# Side-chain changes in a minibinder against an ESAT-6-like protein

The target was an ESAT-6-like protein from Actinomycetes.

Target sequence: MRYEVDSVEVTQTAVRMRATIAAVEAEVSSMMGQLTALQSSWSGAASSAFAALAQEWKATQTQVETNLTNITEALDQVASEYASVEDLAVQTFSGS

Starting binder sequence: SKEEIRRYYQRVSDDEERDDGSDDDIENAITLLAAVIILLRDGDIDLARRALRLARRLIRRAQ

Predicted complex (target, then binder):
């Protein structure tokens, strides 16, 4: 069991998570464009399902970006708090 | 639910491996992308990536 959190590792984990989700978002957006280009041959039911998907995707992109921002800020706060506690511990024991 | 999504994914994946079900490729791709949306919101990135890759293969086959 680790007794401390590596603030660099926490920051790097947040960066990797953001990059992974951005790649997924980019691929979904690319496929939505490909589907849009094929849409002229679709039935009315398929077109309606795609319109609903496109609307839900817009909402999801916004929600995911907000969640990533919140997670990144929370991770930065945790890293900062651990750094402050570590500094206090060093001051306390090395100053005595 | 995630269990329903996993079962659907498996059925479409099995059909694709057998080179079967191609008349439904666009509908299945749309459904898989809807599943990706749900999975991203739930944080199941691994299954979301698998569903996304299958959707891409179906779209390529439909072209």

All structures and shifts in binding described here were computed from modelled interfaces, and none was measured.

1. I30R left the binder far weaker in the prediction. I30, in the binder's second helix, had rested against target W42, A49 and F50, whereas the arginine variant could not be placed reliably. A charge was probably costly to bury among these nonpolar residues.

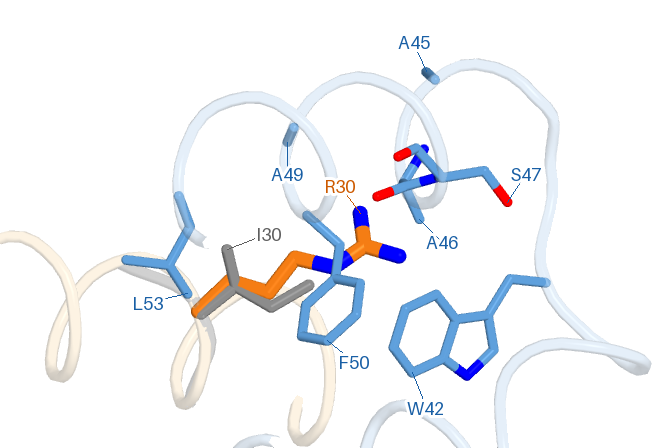
I30R laid onto the earlier pose, with the old side chain gray, the new one orange, and target residues including W42, A49 and F50 blue. Only one of the repeated predictions is pictured each time, with dashes for its possible hydrogen bonds; the text follows the consensus of the predictions, so the two can differ.

2. The I30S variant, set against the running best, was a far weaker predicted binder, and its position on the target was uncertain. Serine is uncharged, but it was likely too small and polar to cover target W42, A49 and F50 as isoleucine had.

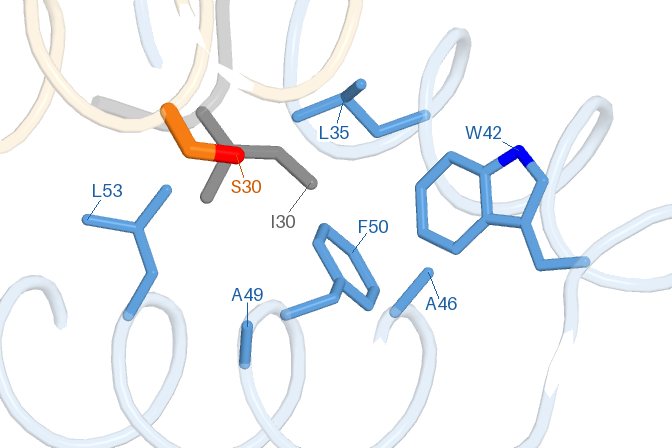
I30S beside target W42, A49 and F50.

3. Our calculations indicated that R56K was roughly neutral toward complex formation, so arginine stayed. At this site in the binder's third helix, lysine reproduced both the salt bridge to target E27 and the contact with target M31, as might be expected of another long, positively charged side chain.

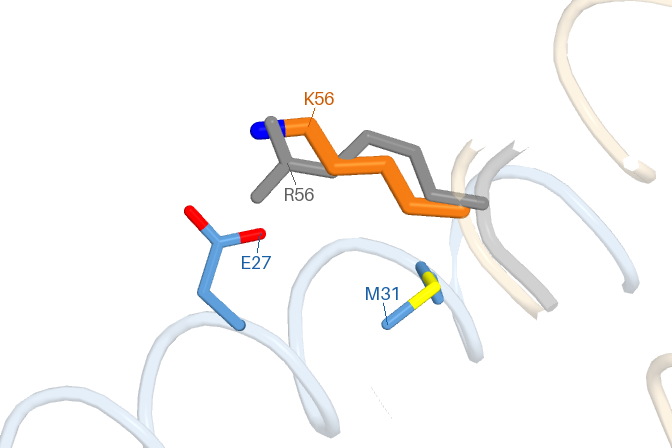
R56K with target E27 and M31.

4. Versus the running best, the R56L variant was predicted to be the weaker binder. Leucine cannot form arginine's salt bridge with target E27, and a nonpolar group may have been a poor neighbor for that carboxylate. No dependable model of the complex emerged to check this.

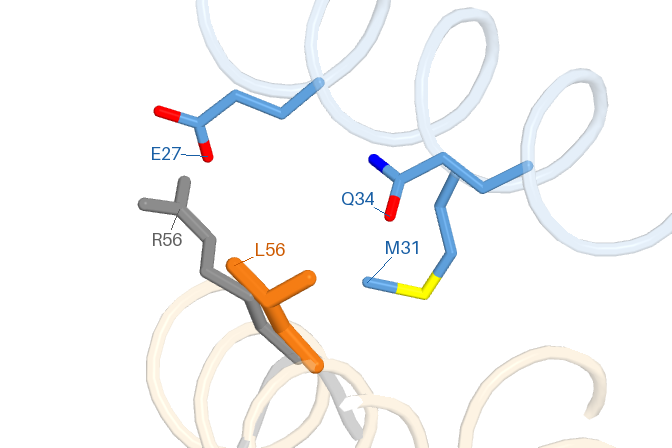
R56L near target E27, M31 and Q34.

5. With I45L, predicted target binding was enhanced, and this variant became the running best. Isoleucine, in the binder's third helix, had contacted target I21, and leucine reached target T20 as well. The two side chains are equal in size, so the gain probably came from shape: leucine branches farther from the backbone.

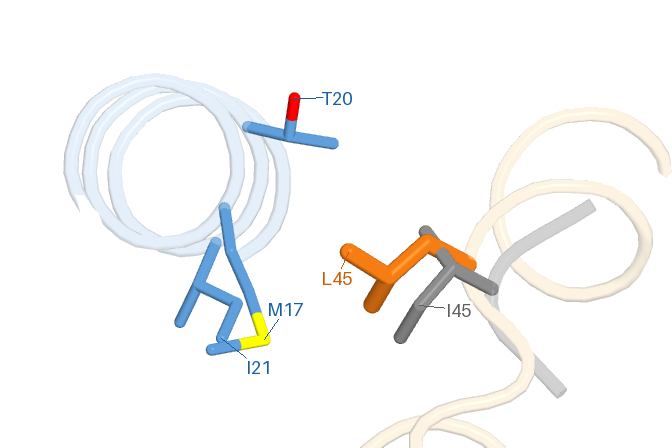
I45L with target M17, T20 and I21.

6. I37P left the binder weaker in the model. I37, in its second helix, had lain against target L53, E56, W57 and T60, of which proline retained only T60. Proline also lacks the backbone amide hydrogen that a helix uses for bonding, so it may have distorted this segment.

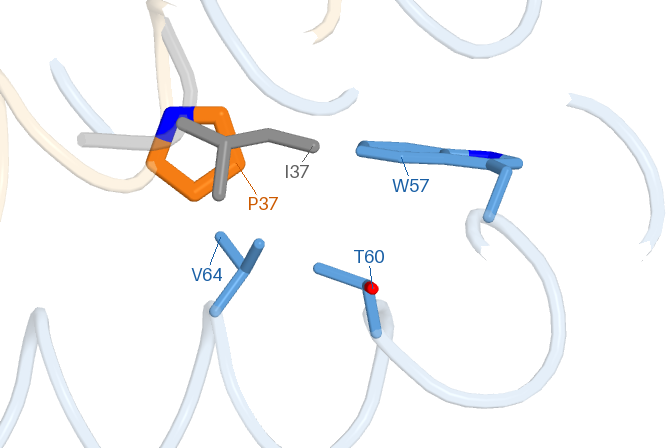
I37P, with the old binder laid onto the new pose, near target W57, T60 and V64.

7. Set against the running best, the I30F variant was a far weaker binder by calculation. Isoleucine had fitted among target W42, A49, F50 and L53, while phenylalanine gave no trustworthy arrangement. Together with the arginine and serine results, this suggested that the site needed a particular shape as well as nonpolar character.

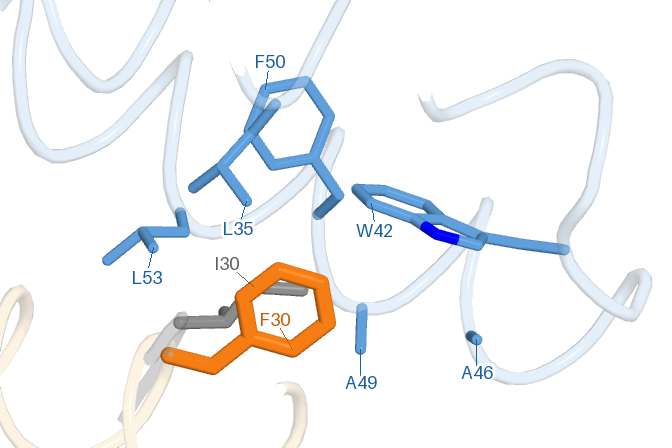
I30F among target W42, A49, F50 and L53.

8. Our calculations indicated that R41A disfavored complex formation. From the binder's second helix, arginine had made a salt bridge to target E56 and hydrogen bonds to target T60 and Q63. Alanine only grazed target Q63, V64 and N67, so the loss of reach and polar bonding was the likely cost.

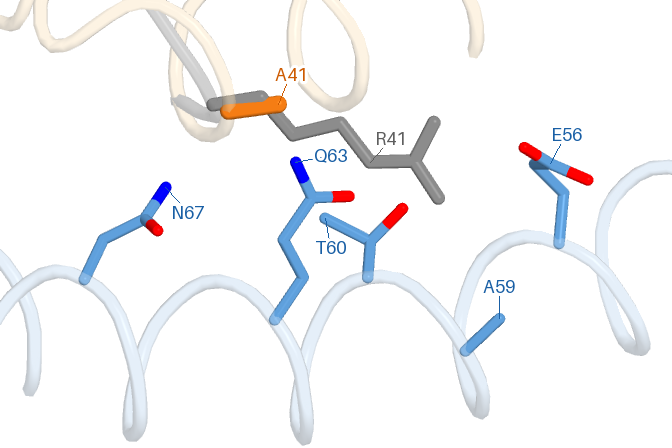
R41A facing target E56, T60, Q63 and N67.

9. Versus the running best, the I37Y variant was expected to be much the weaker binder. Isoleucine's contacts with target L53, E56, W57 and T60 gave way to a complex too uncertain to interpret. The tyrosine ring may have been too bulky to fit between the binder and target helices.

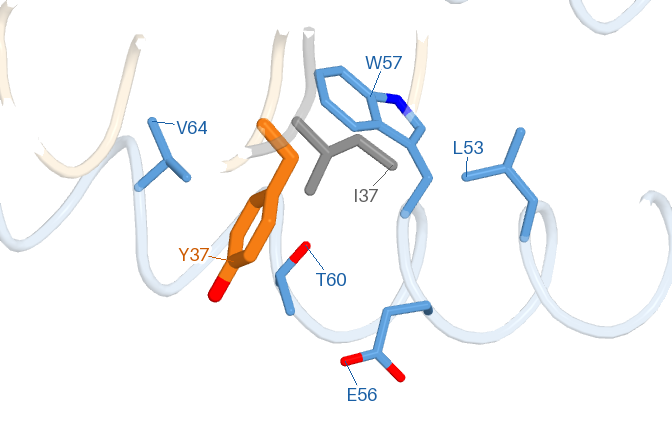
I37Y against target L53, E56, W57 and T60.

10. With L45F, computed target binding was greatly diminished. Leucine had nestled against target T20 and I21, but the phenylalanine variant found no well-defined placement. A larger, rigid ring presumably could not occupy the same space.

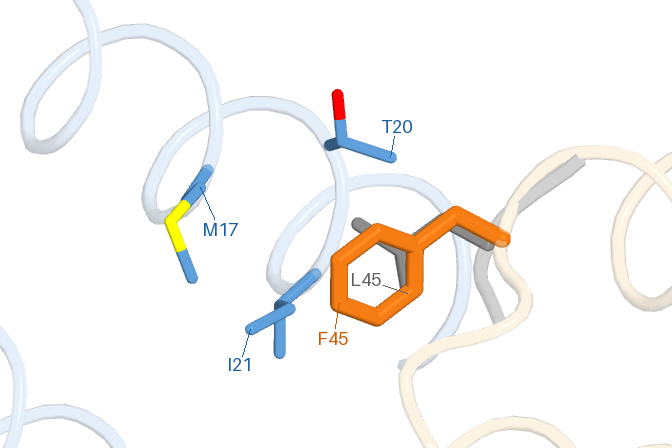
L45F beside target M17, T20 and I21.

11. R49Y left the design a weaker predicted binder. Arginine, in the binder's third helix, had only brushed target T20 and V24, whereas tyrosine made fuller contact with V24. The contacts did not explain the decline, a reminder that closer packing need not improve a design.

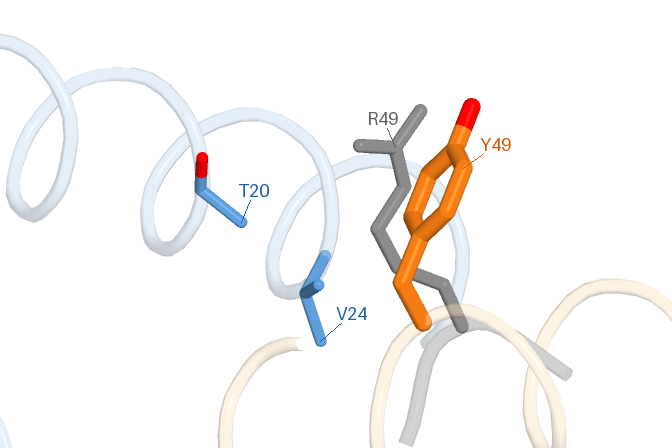
R49Y with target T20 and V24.

12. The L45V variant, set against the running best, was a far weaker binder in the model. Valine kept leucine's contact with target T20 but lost target I21. Being shorter and branched next to the backbone, it probably fitted this patch poorly, although that alone hardly accounted for so large a drop.

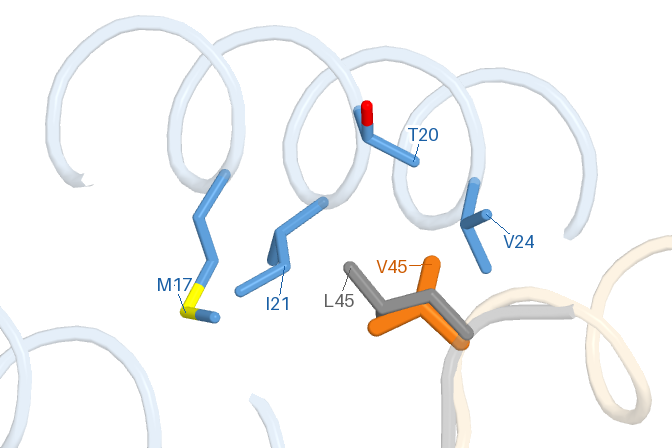
L45V near target M17, T20, I21 and V24.

13. Our calculations indicated that L52V favored complex formation, and it joined I45L in the running best. In the binder's third helix, valine kept leucine's contacts with target E27 and M31 but gave up V24 and V28. Elsewhere, binder I26, L45 and R49 gained contacts with target L35, M17 and T20, respectively, while binder I37 lost its packing against target L53, and binder R41 against target T60. The smaller side chain may have let the helices settle into a better overall fit.

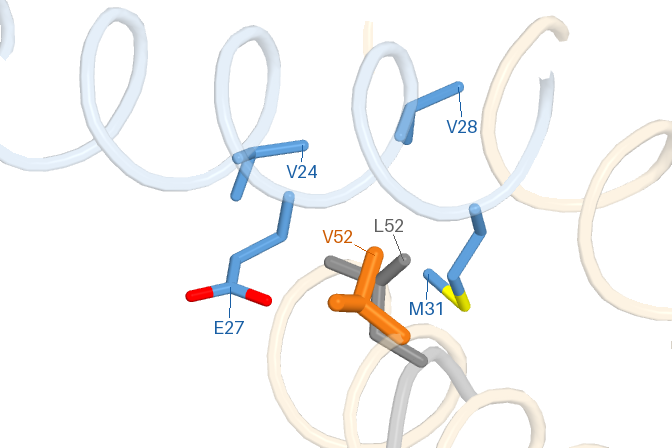
L52V with target V24, E27, V28 and M31.

14. Versus the running best, the R56N variant was predicted to be about as good a binder, and it was not kept. Asparagine still touched target M31 but lost the salt bridge to target E27, while binder Q63 gained a hydrogen bond to target Q34, perhaps in compensation. Alongside the lysine and leucine results, this suggested that polarity mattered more here than charge.

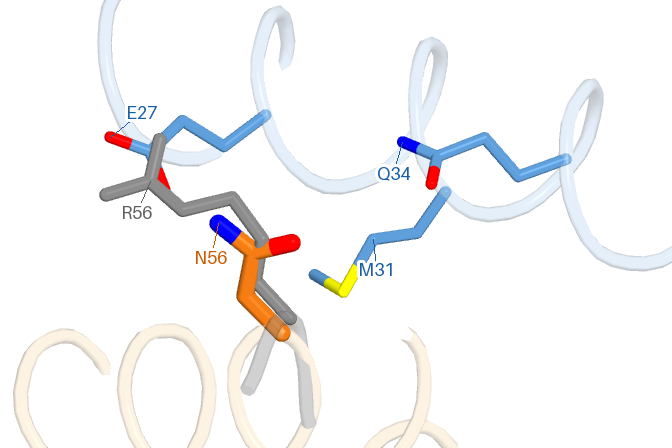
R56N beside target E27, M31 and Q34.

15. With I37P, now made in the design carrying L52V, modelled binding was again diminished. Proline held on to target E56 and T60 but lost target W57, which binder V36 picked up. A second decline with different contacts pointed toward strain in the binder's helix as the cause.

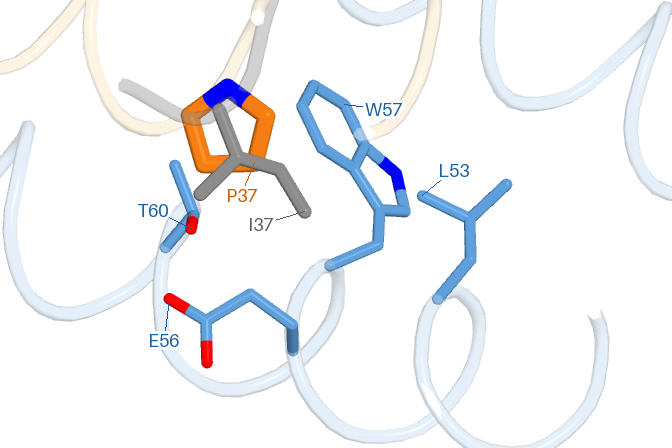
I37P facing target L53, E56, W57 and T60.

16. L45G left the binder weaker in the prediction. Leucine had covered target M17, T20 and I21, whereas glycine merely skimmed T20 and V24. Binder R49 gained contact with target V24, and binder I26 lost target L35. Lost nonpolar surface and a more flexible helix probably both contributed, though neither explained why valine, in the earlier design, had cost more.

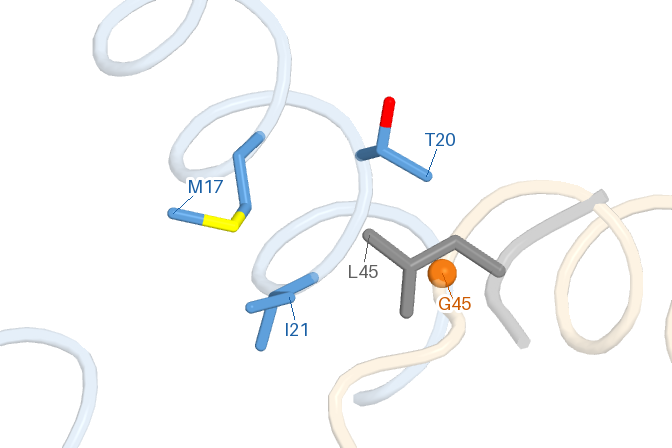
L45G near target M17, T20 and I21.

17. Set against the running best, the I26V variant was a roughly equivalent binder by calculation, so isoleucine stayed. Valine, in the binder's second helix, kept the contact with target W42 but no longer reached target L35. Binder I37 regained target L53, which may have offset that loss.

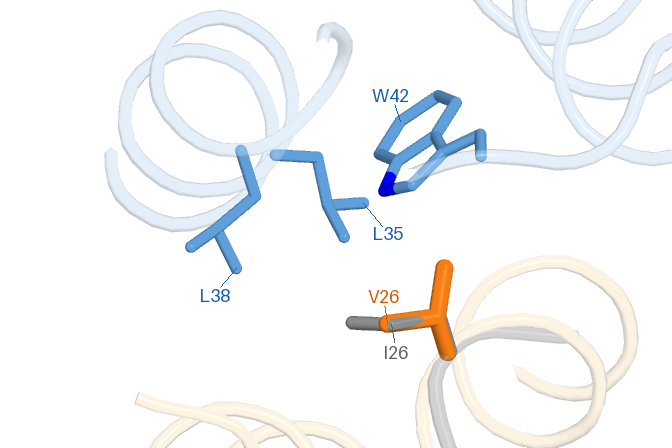
I26V with target L35, L38 and W42.

18. Our calculations indicated that I37A favored complex formation, and the change was carried into the running best. Alanine remained against target W57 and T60 and dropped isoleucine's contact with target E56, so no new contact explained the gain. Alanine is small and readily forms helices, and a preference for those traits would also fit the results for bulky tyrosine and helix-breaking proline.

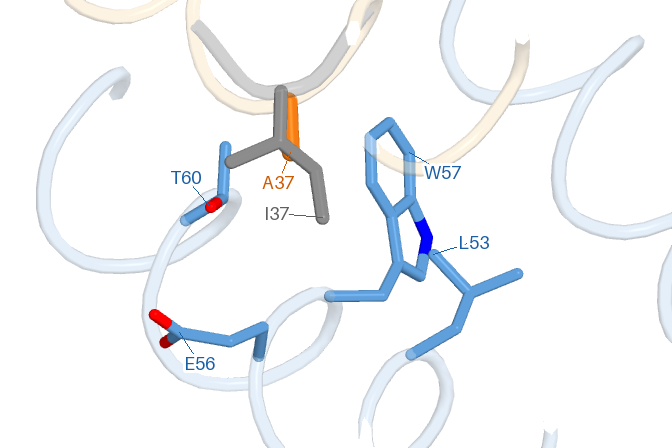
I37A beside target L53, E56, W57 and T60.

19. Versus the running best, the I59V variant was expected to bind about equally well, and it was not adopted. In the binder's third helix, valine kept isoleucine's contact with target L35 but lost target M31, as did binder V52. Binder R41 gained a salt bridge to target E56, possibly balancing the lost packing.

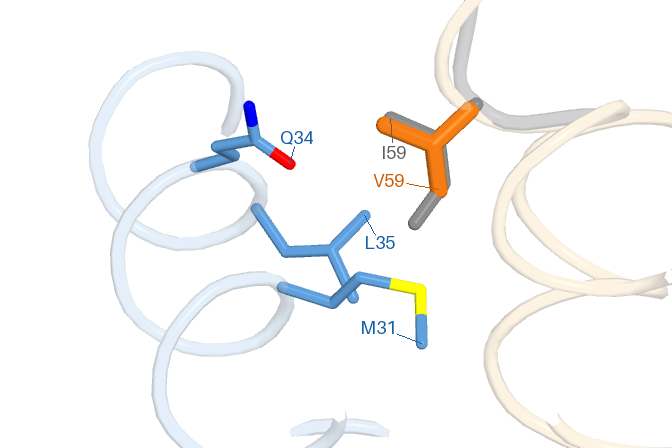
I59V near target M31, Q34 and L35.

The best design overall carried I37A/I45L/L52V. It was predicted to bind far better than the starting design, and its interface was modelled with confidence.

Final binder sequence: SKEEIRRYYQRVSDDEERDDGSDDDIENAITLLAAVAILLRDGDLDLARRAVRLARRLIRRAQ

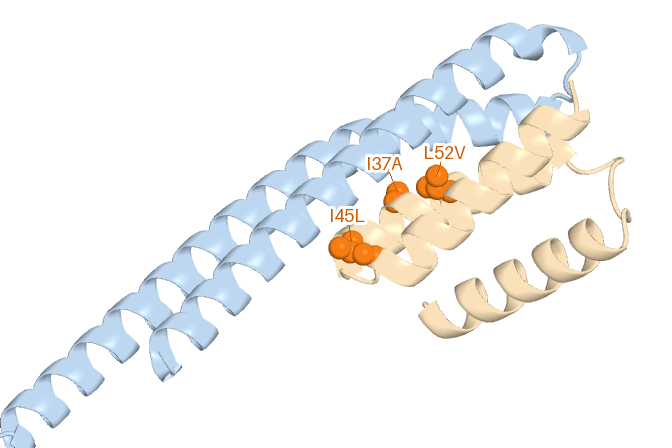
The whole final complex, with the target pale blue, the binder pale orange and the side chains changed by I37A/I45L/L52V as orange spheres.

The predictions favored a largely nonpolar face on the binder's second and third helices, with side chains closely sized to their sites. Binder I30 sat against target W42, A46, A49 and F50, and its charged, small polar and aromatic replacements all fared far worse. At binder position 45, leucine was the best side chain tried against target M17, T20 and I21. Binder L33, L40 and A55 also lined the interface but were never varied.

Smaller side chains were favored at binder position 37, with alanine against target W57 and T60, and at position 52, with valine against target E27 and M31. Binder I26 and I59 each tolerated valine without benefit. Among the binder's polar positions, arginine was preferred to alanine at 41, where it hydrogen-bonded to target T60, and to tyrosine at 49. Position 56, next to target E27, accepted arginine, lysine or asparagine.

The predictions argued against aromatic rings at each binder position where one was tried (30, 37, 45 and 49), proline at 37, side chains shorter than leucine at 45, and leucine in place of a polar residue at 56.